The target is a bacterial ADP-ribose pyrophosphatase, an enzyme that hydrolyses ADP-ribose. The site is a helix carrying a tryptophan and several charged side chains, together with neighbouring strands and loops.

Target sequence: MSRIYPTQPIPAVGAVVFKDRSVLLVRRSQPPNQGLWAIPGGRIRLGETLRMAAEREIWEETGVRVLARHPIYIFDVIDRDEEGRVRYHYVITDLLADYLAGSPTAGDDALEARWITSEELDSLPMSEETMKLLRGKPPEDGFPAGWR

The starting design, a 72-residue minibinder: DDEDDDIGDPYTSYDLMGIREEIYANEDDPAALERIIARLQRMYHRSRSPRIKRLIARLIKEAAELIEAARQ

Backbone model:
């Protein structure tokens, strides 16, 4: 099924991965939110659990090895064209994931992949939902002490 | 990921993730890593997917860097 003008919502995952006091982010190479920094992730493939998809997508996009934990955030991405037609529609579940190994290197689907500090967030062009997640009132469920 | 599927390729991302685990399990063993690199080079040749080939190349680079680190 095509990602653009889909015939139904597309399930996707992202992973929130901390190393020390930095979070793993990618700069998106494709719409929606092209050029913005966001939680890395992608589409769920048939037969994958959320955790399997998260671990695969993070490795493919960034080269980082992670262990997926539990969902911590879920949201819609709906993008419409000038005629009001739904051009992109994702339902995205973000999971917390533990860093295991590797240094970020951008995959084919990302312009950049880096560890980003909490202080740096304010100087980067961020997707709105990623900022809400990283700056919003935290659930007490695994962000590093003092992250926010 | 937002790219095309790797349908029909002899290898999947999960095959490669398994080899990644072997690389880290042998990070202090250059001879084992050389054998893994040789296997990855053969897999690279067999693959017809640009994405799978790139992931294989990433693994080869990682293994080579571990061999260099072990020599230091």
């Amino acid at each position: 099924m095509s990602r653009i003008y889909p015939t139904q919502p597309i399930p996707a995952v992202g992973a929130v991965v901390f190393k020390d006091r930095s979070v793993l982010l990618v700069r998106r190479s494709q719409p929606p939110n092209q050029g913005l920094w966001a939680i890395p992730g992608g589409r769920i493939r048939l037969g994958e659990t959320l955790r399997m998809a998260a671990e695969r997508e993070i490795w493919e996009e960034t080269g980082v090895r992670v262990l997926a934990r539990h969902p911590i955030y879920i949201f819609d991405v709906i993008d419409r064209d000038e005629e009001g037609r739904v051009r992109y529609h994702y339902v995205i579940t973000d999971l917390l994931a533990d860093y295991l190994a590797g240094s970020p290197t951008a995959g084919d689907d990302a312009l950049e992949a880096r560890w980003i500090t909490s202080e740096e967030l304010d100087s980067l062009p961020m997707s709105e939902e990623t900022m809400k997640l990283l700056r919003g009132k935290p659930p007490e469920d695994g962000f590093p002490a003092g992250w926010r | 990921d937002d790219e095309d599927d790797d349908i029909g390729d002899p290898y999947t991302s999960y095959d490669l993730m398994g080899i990644r685990e072997e690389i880290y399990a042998n990070e202090d063993d250059p001879a084992a890593l050389e054998r893994i690199i040789a296997r990855l080079q053969r897999m690279y040749h067999r693959s017809r997917s640009p994405r799978i080939k790139r992931l294989i190349a990433r693994l080869i680079k990682e293994a080579a860097e571990l061999i260099e680190a072990a020599r230091q």

All structures and outcomes here are computed predictions, with nothing measured. Each variant is made from the best design so far, the incumbent, and compared with it.

## R54Y

Arg54, on the binder's third helix, packs against target Asp108 and forms a salt bridge with it. What happens with tyrosine there?

The variant ranks far lower, and the prediction cannot place it reliably on the target. Losing the charge pair is the likely cause.

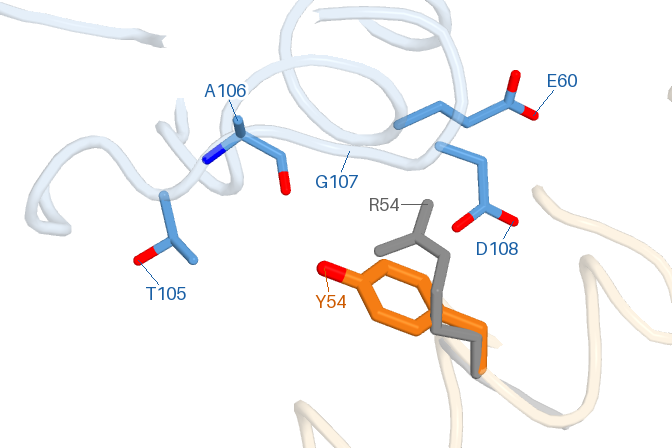
R54Y laid onto the incumbent's pose near target Asp108, with the old side chain gray, the new one orange and target residues blue. In every panel, a dashed line is a polar contact in that particular model; the discussion ignores those that don't recur across predictions.

## E21D and L66F

Binder Glu21 lies against target Arg65 in a salt bridge, while binder Leu66 has no lasting contact. How do a shorter acid and a phenylalanine fare?

They come out ahead in the prediction, and both carry forward. Asp21 keeps the bridge without the packing, Phe66 stays off the interface, and binder Asp6 gains a bridge to target Arg45. Neither substitution can be credited alone.

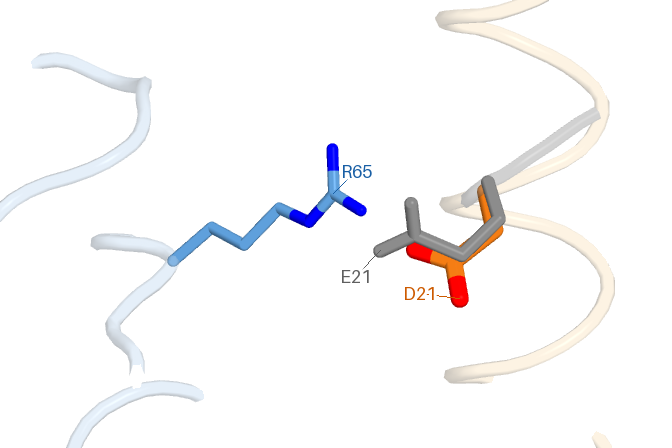
E21D beside target Arg65.

## E3D and M17I

Binder Glu3 pairs with target Arg43, and binder Met17 lies across target Glu55, Arg56 and Trp59. What does shortening both do?

The result is inferior by the score. Asp3 switches to target Arg45, and Ile17 no longer reaches Glu55. A branched side chain may follow this surface less well than flexible methionine, though either substitution could be responsible.

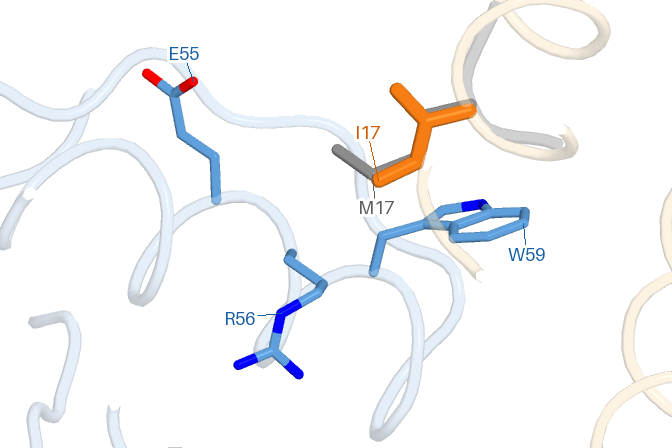
M17I with target Glu55, Arg56 and Trp59.

## R58W

In the incumbent, binder Arg58 hydrogen-bonds to the backbone of target Trp59 and Glu60. How does tryptophan compare?

It falls far behind in the prediction. The ring rests against target Glu60, Thr62, Gly63, Thr105 and Gly107, but the hydrogen bonds vanish and the binder shifts. Backbone carbonyls near a helix end suit arginine's donors, and extra packing apparently cannot replace them.

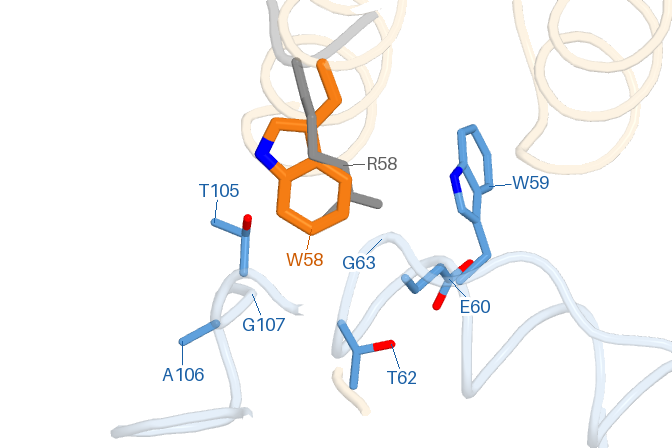
R58W among target Trp59, Glu60, Thr62 and Thr105.

## D1E and Y14V

Binder Asp1 pairs with target Arg3. Binder Tyr14 packs against target Glu48, Met52 and Arg56, hydrogen-bonding to Glu48 and the Met52 backbone. What follows from glutamate and valine in their places?

This variant ranks far lower. Glu1 bridges to target Arg45 and Arg56 but approaches the target acids Glu57 and Glu60, while Val14 makes no stable contact. The lost ring and hydroxyl are plausible causes, although repulsion could contribute.

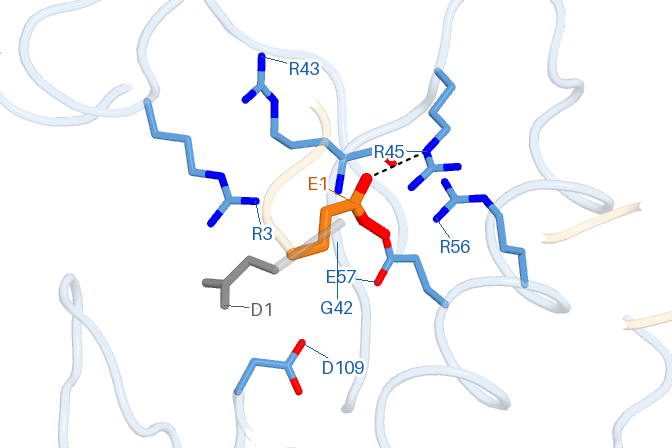
D1E near target Arg3, Arg45, Arg56 and Glu57.

## S13T and Y14D

Binder Ser13 touches target Arg56 and hydrogen-bonds to target Glu60, next to binder Tyr14 and its hold on target Glu48 and Met52. What if they become threonine and aspartate?

The design is far inferior by the score, with no dependable placement on the target. Aspartate would remove the ring and bring negative charge near Glu48, which may explain it, but threonine's share is unknown.

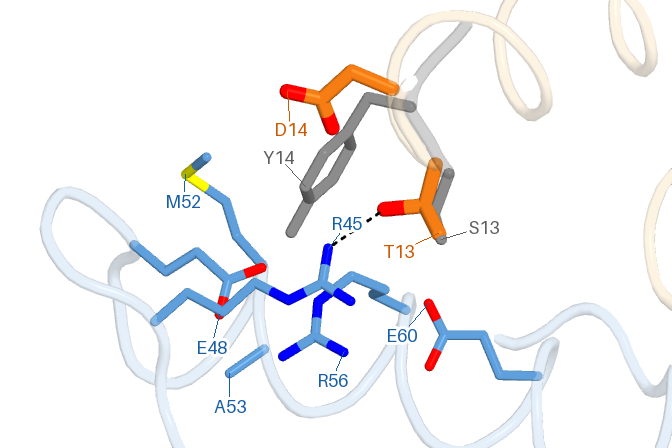
S13T and Y14D with target Glu48, Met52, Arg56 and Glu60.

## R20W

Binder Arg20 packs against target Trp59 and Arg65, its positive charge close to that of Arg65. What does tryptophan do here?

It ranks higher and joins the incumbent. Trp20 keeps both contacts and extends to target Ala101 and Gly102, while binder Met17 now also reaches Arg65. Relief of charge repulsion is a likely reason, perhaps helped by the added packing.

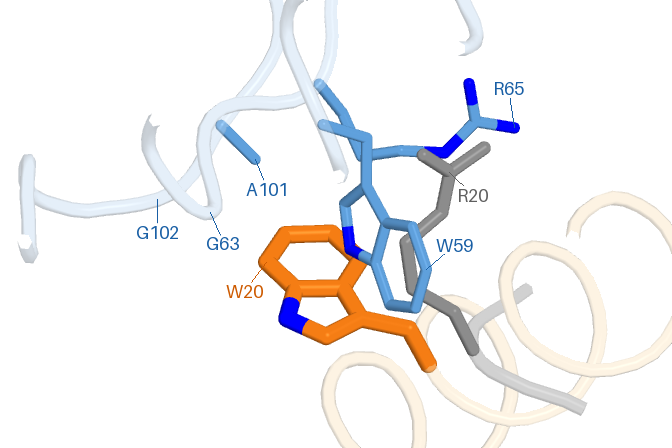
R20W with target Trp59, Arg65, Ala101 and Gly102.

## M17L and R54M

Binder Met17 spans target Glu55, Arg56, Trp59 and Arg65, and binder Arg54 pairs with target Asp108. How do leucine and methionine serve instead?

They come out behind in the prediction. Leu17 retains only Trp59 and Arg65, and Met54 touches Asp108 without a salt bridge. Shorter reach and lost charge could each carry a cost.

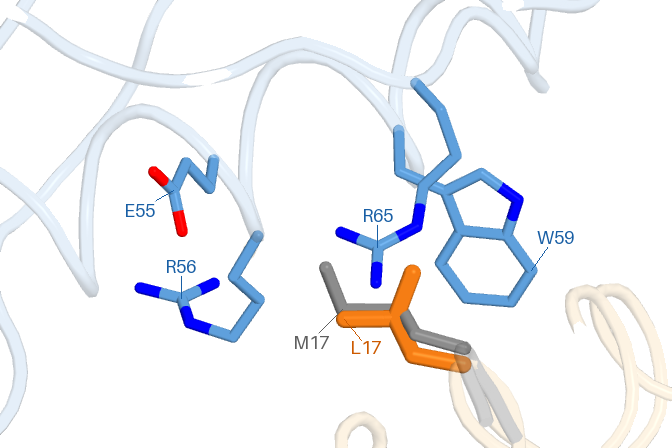
M17L against target Glu55, Arg56, Trp59 and Arg65.

## L16F and R58Y

Binder Leu16 rests on target Trp59, and binder Arg58 bonds to the target backbone there. What happens when both turn aromatic?

The variant ranks far lower, and no trustworthy arrangement of the complex emerges. As with R58W, losing arginine's hydrogen bonds is a reasonable suspicion, though Phe16 might also crowd the site.

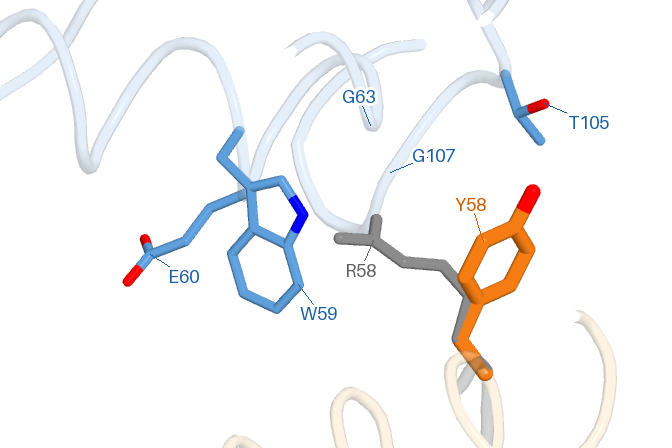
R58Y laid onto the incumbent's pose, near target Trp59 and Glu60.

## W20L and R58A

Binder Trp20 covers target Trp59, Arg65, Ala101 and Gly102, while binder Arg58 holds the target backbone. What is the effect of trimming both?

By the score, the pair is far inferior. Leu20 gives up only Gly102, whereas Ala58 loses its grip on the target altogether. That points to position 58, without isolating it.

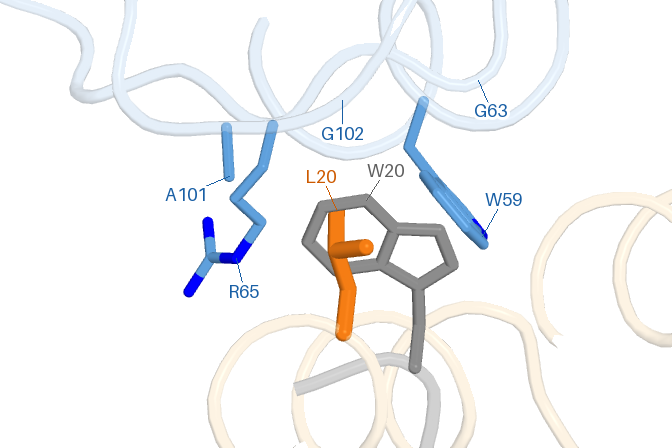
W20L with target Trp59, Arg65, Ala101 and Gly102.

## D6E and R58Q

Binder Asp6 pairs with target Arg45, and binder Arg58 donates hydrogen bonds to target Trp59 and Glu60. How do a longer acid and a neutral donor compare?

They land far behind in the prediction. Glu6 keeps its bridge but nears the like charge of Glu60, and Gln58 makes no persistent contact. Polarity alone seems insufficient at position 58, where arginine's length and charge probably matter.

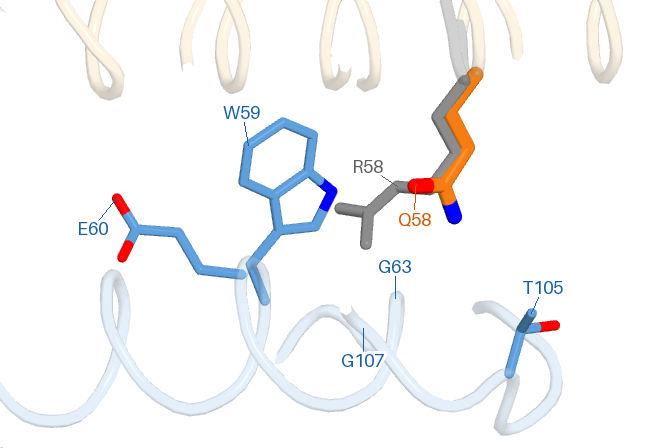
R58Q near target Trp59, Glu60 and Gly63.

## L55Q

Binder Leu55 packs against target Trp59. What does a polar side chain of similar size do?

It ranks lower. Gln55 hydrogen-bonds to Trp59, but binder Leu16 loses that ring and binder Arg58 loses its backbone bonds. New salt bridges from the binder's acidic tail do not compensate. Leucine's nonpolar packing probably helps seat its neighbours.

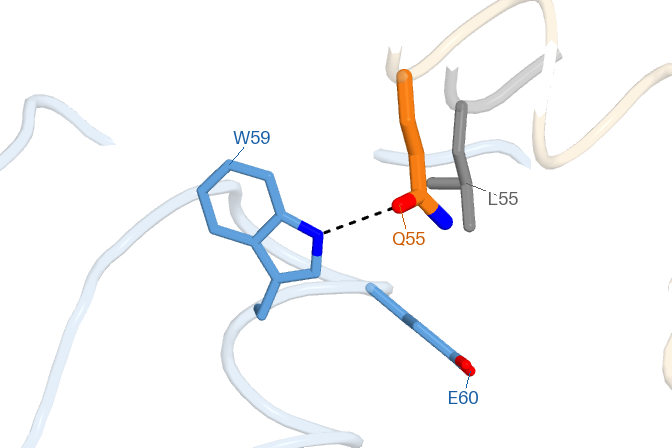
L55Q beside target Trp59 and Glu60.

## E3D

Binder Glu3 now only grazes target Arg45. What does aspartate do on its own?

The ranking is about level, and the incumbent stays. Asp3 bridges to target Arg43 and Arg45, but such pairs on a presumably mobile tail may be worth little. This suggests that M17I caused the earlier decline, although the incumbent has since changed.

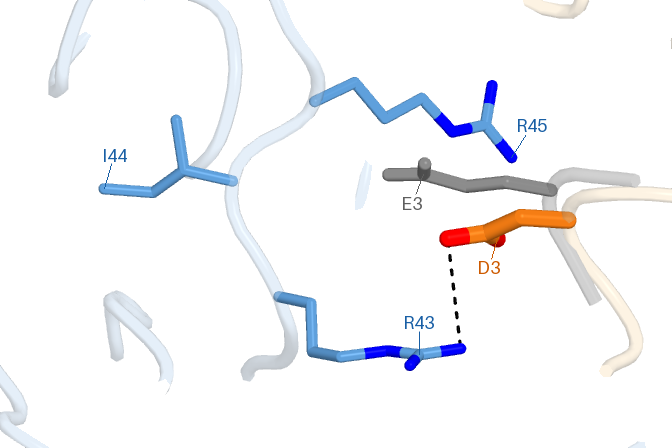
E3D with target Arg43 and Arg45.

## D21Y and L59N

Binder Asp21 pairs with target Arg65, and binder Leu59 leans on target Trp59. What comes of tyrosine and asparagine?

The variant comes out far behind in the prediction. Tyr21 finds no steady partner, and Asn59 scarcely reaches Trp59. A salt bridge and a nonpolar contact go together, so either loss may be responsible.

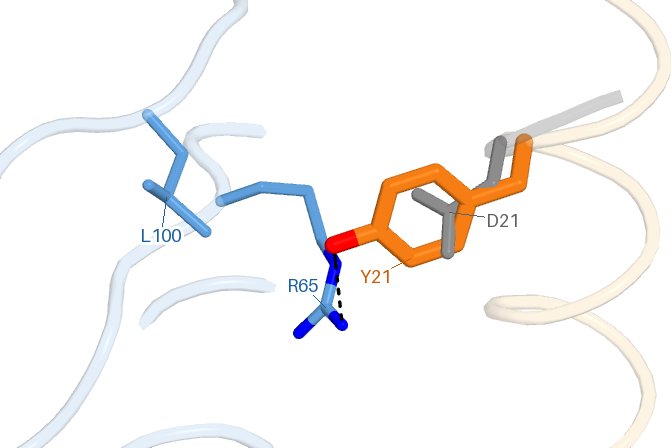
D21Y near target Arg65 and Leu100.

## W20A and L59V

Binder Trp20 and Leu59 both touch target Trp59, with Trp20 also covering target Arg65, Ala101 and Gly102. How do smaller nonpolar residues fare?

They are superior by the score, and both enter the incumbent. Ala20 just brushes Trp59, Val59 still packs against it, and binder Ser13 now does too. The contacts do not readily explain the gain. They do suggest that R20W helped more by removing charge than by adding bulk.

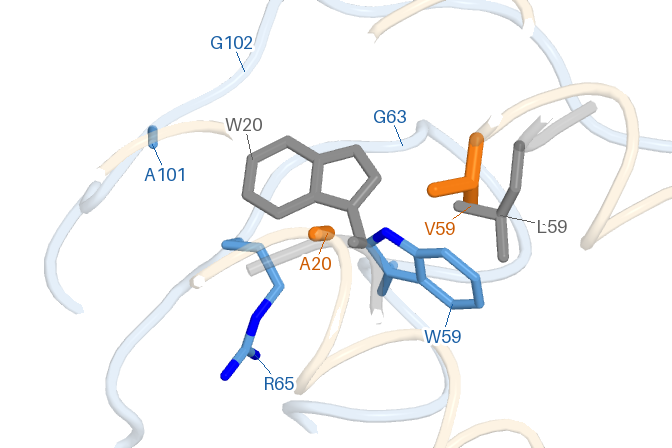
W20A and L59V with target Trp59, Arg65 and Ala101.

## Y14E and D21E

Binder Tyr14 engages target Glu48, Met52 and Arg56, and binder Asp21 pairs with target Arg65. What if both become glutamate?

The design ranks far lower. Glu21 keeps the bridge, but Glu14 trades tyrosine's contacts for a bridge to target Arg45 and a like-charge encounter with Glu48. Binder Asp6 loses its own bridge to Arg45. Position 14 is the likelier source of the drop.

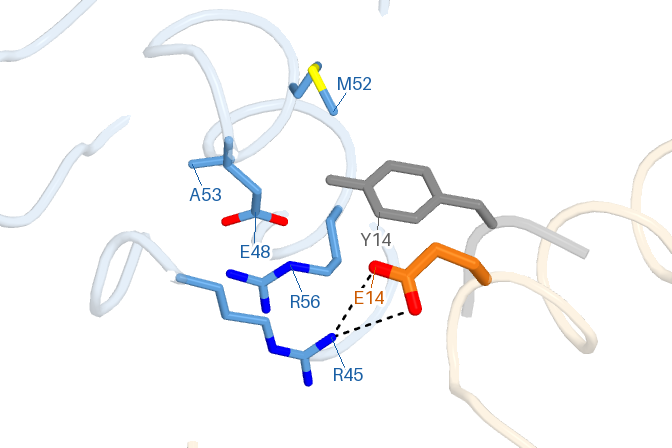
Y14E among target Arg45, Glu48, Met52 and Arg56.

## D1E

Binder Asp1 now makes only glancing contact with target Arg43. Does lengthening it matter?

The prediction is essentially unchanged, so the incumbent remains. Glu1 has no lasting contact, which suggests that Y14V drove the earlier fall when the two came together.

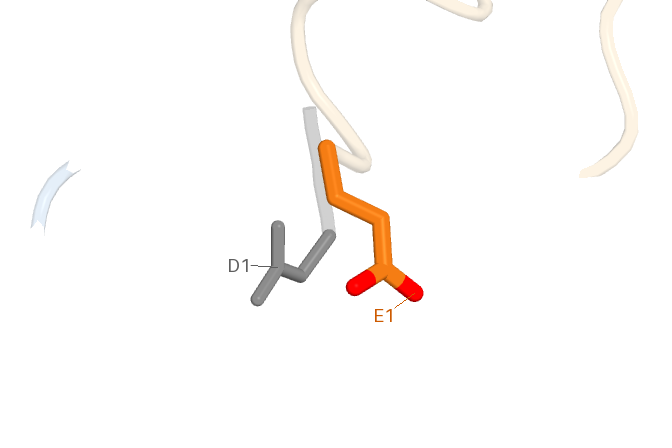
D1E, with no target residue close enough to draw.

## What the predictions favor

The best design carries R20A, E21D, L59V and L66F relative to the start. It ranks far higher than the start, and its interface is confidently predicted.

Final sequence: DDEDDDIGDPYTSYDLMGIADEIYANEDDPAALERIIARLQRMYHRSRSPRIKRLIARVIKEAAEFIEAARQ

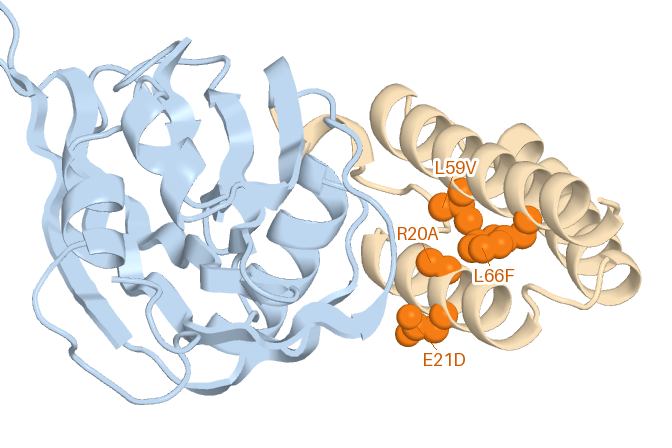
The final complex, with the target pale blue, the binder pale orange and side chains that differ from the start as orange spheres.

The predictions favor a nonpolar collar around target Trp59, built from binder Leu16, Met17, Leu55 and Val59. Methionine's reach appears useful at position 17, and variants with polar residues at 55 or 59 rank lower.

Around that collar, they favor specific polar partners. Binder Arg58 bonds to the backbone of target Trp59 and Glu60, binder Arg54 pairs with target Asp108, and binder Tyr14 engages target Glu48, Met52 and Arg56. Every variant replacing one of these falls behind, though Tyr14 is never changed alone. An acid at binder position 21 meets target Arg65, while binder Ser13 and Arg51 meet target Glu60.

Binder position 20 can be small and appears best without a positive charge beside target Arg65. Swapping one acid for another at binder positions 1 and 3 makes little difference. Above all, the predictions argue against an acid or a small residue at position 14, and against trading arginine at 54 or 58 for aromatic bulk.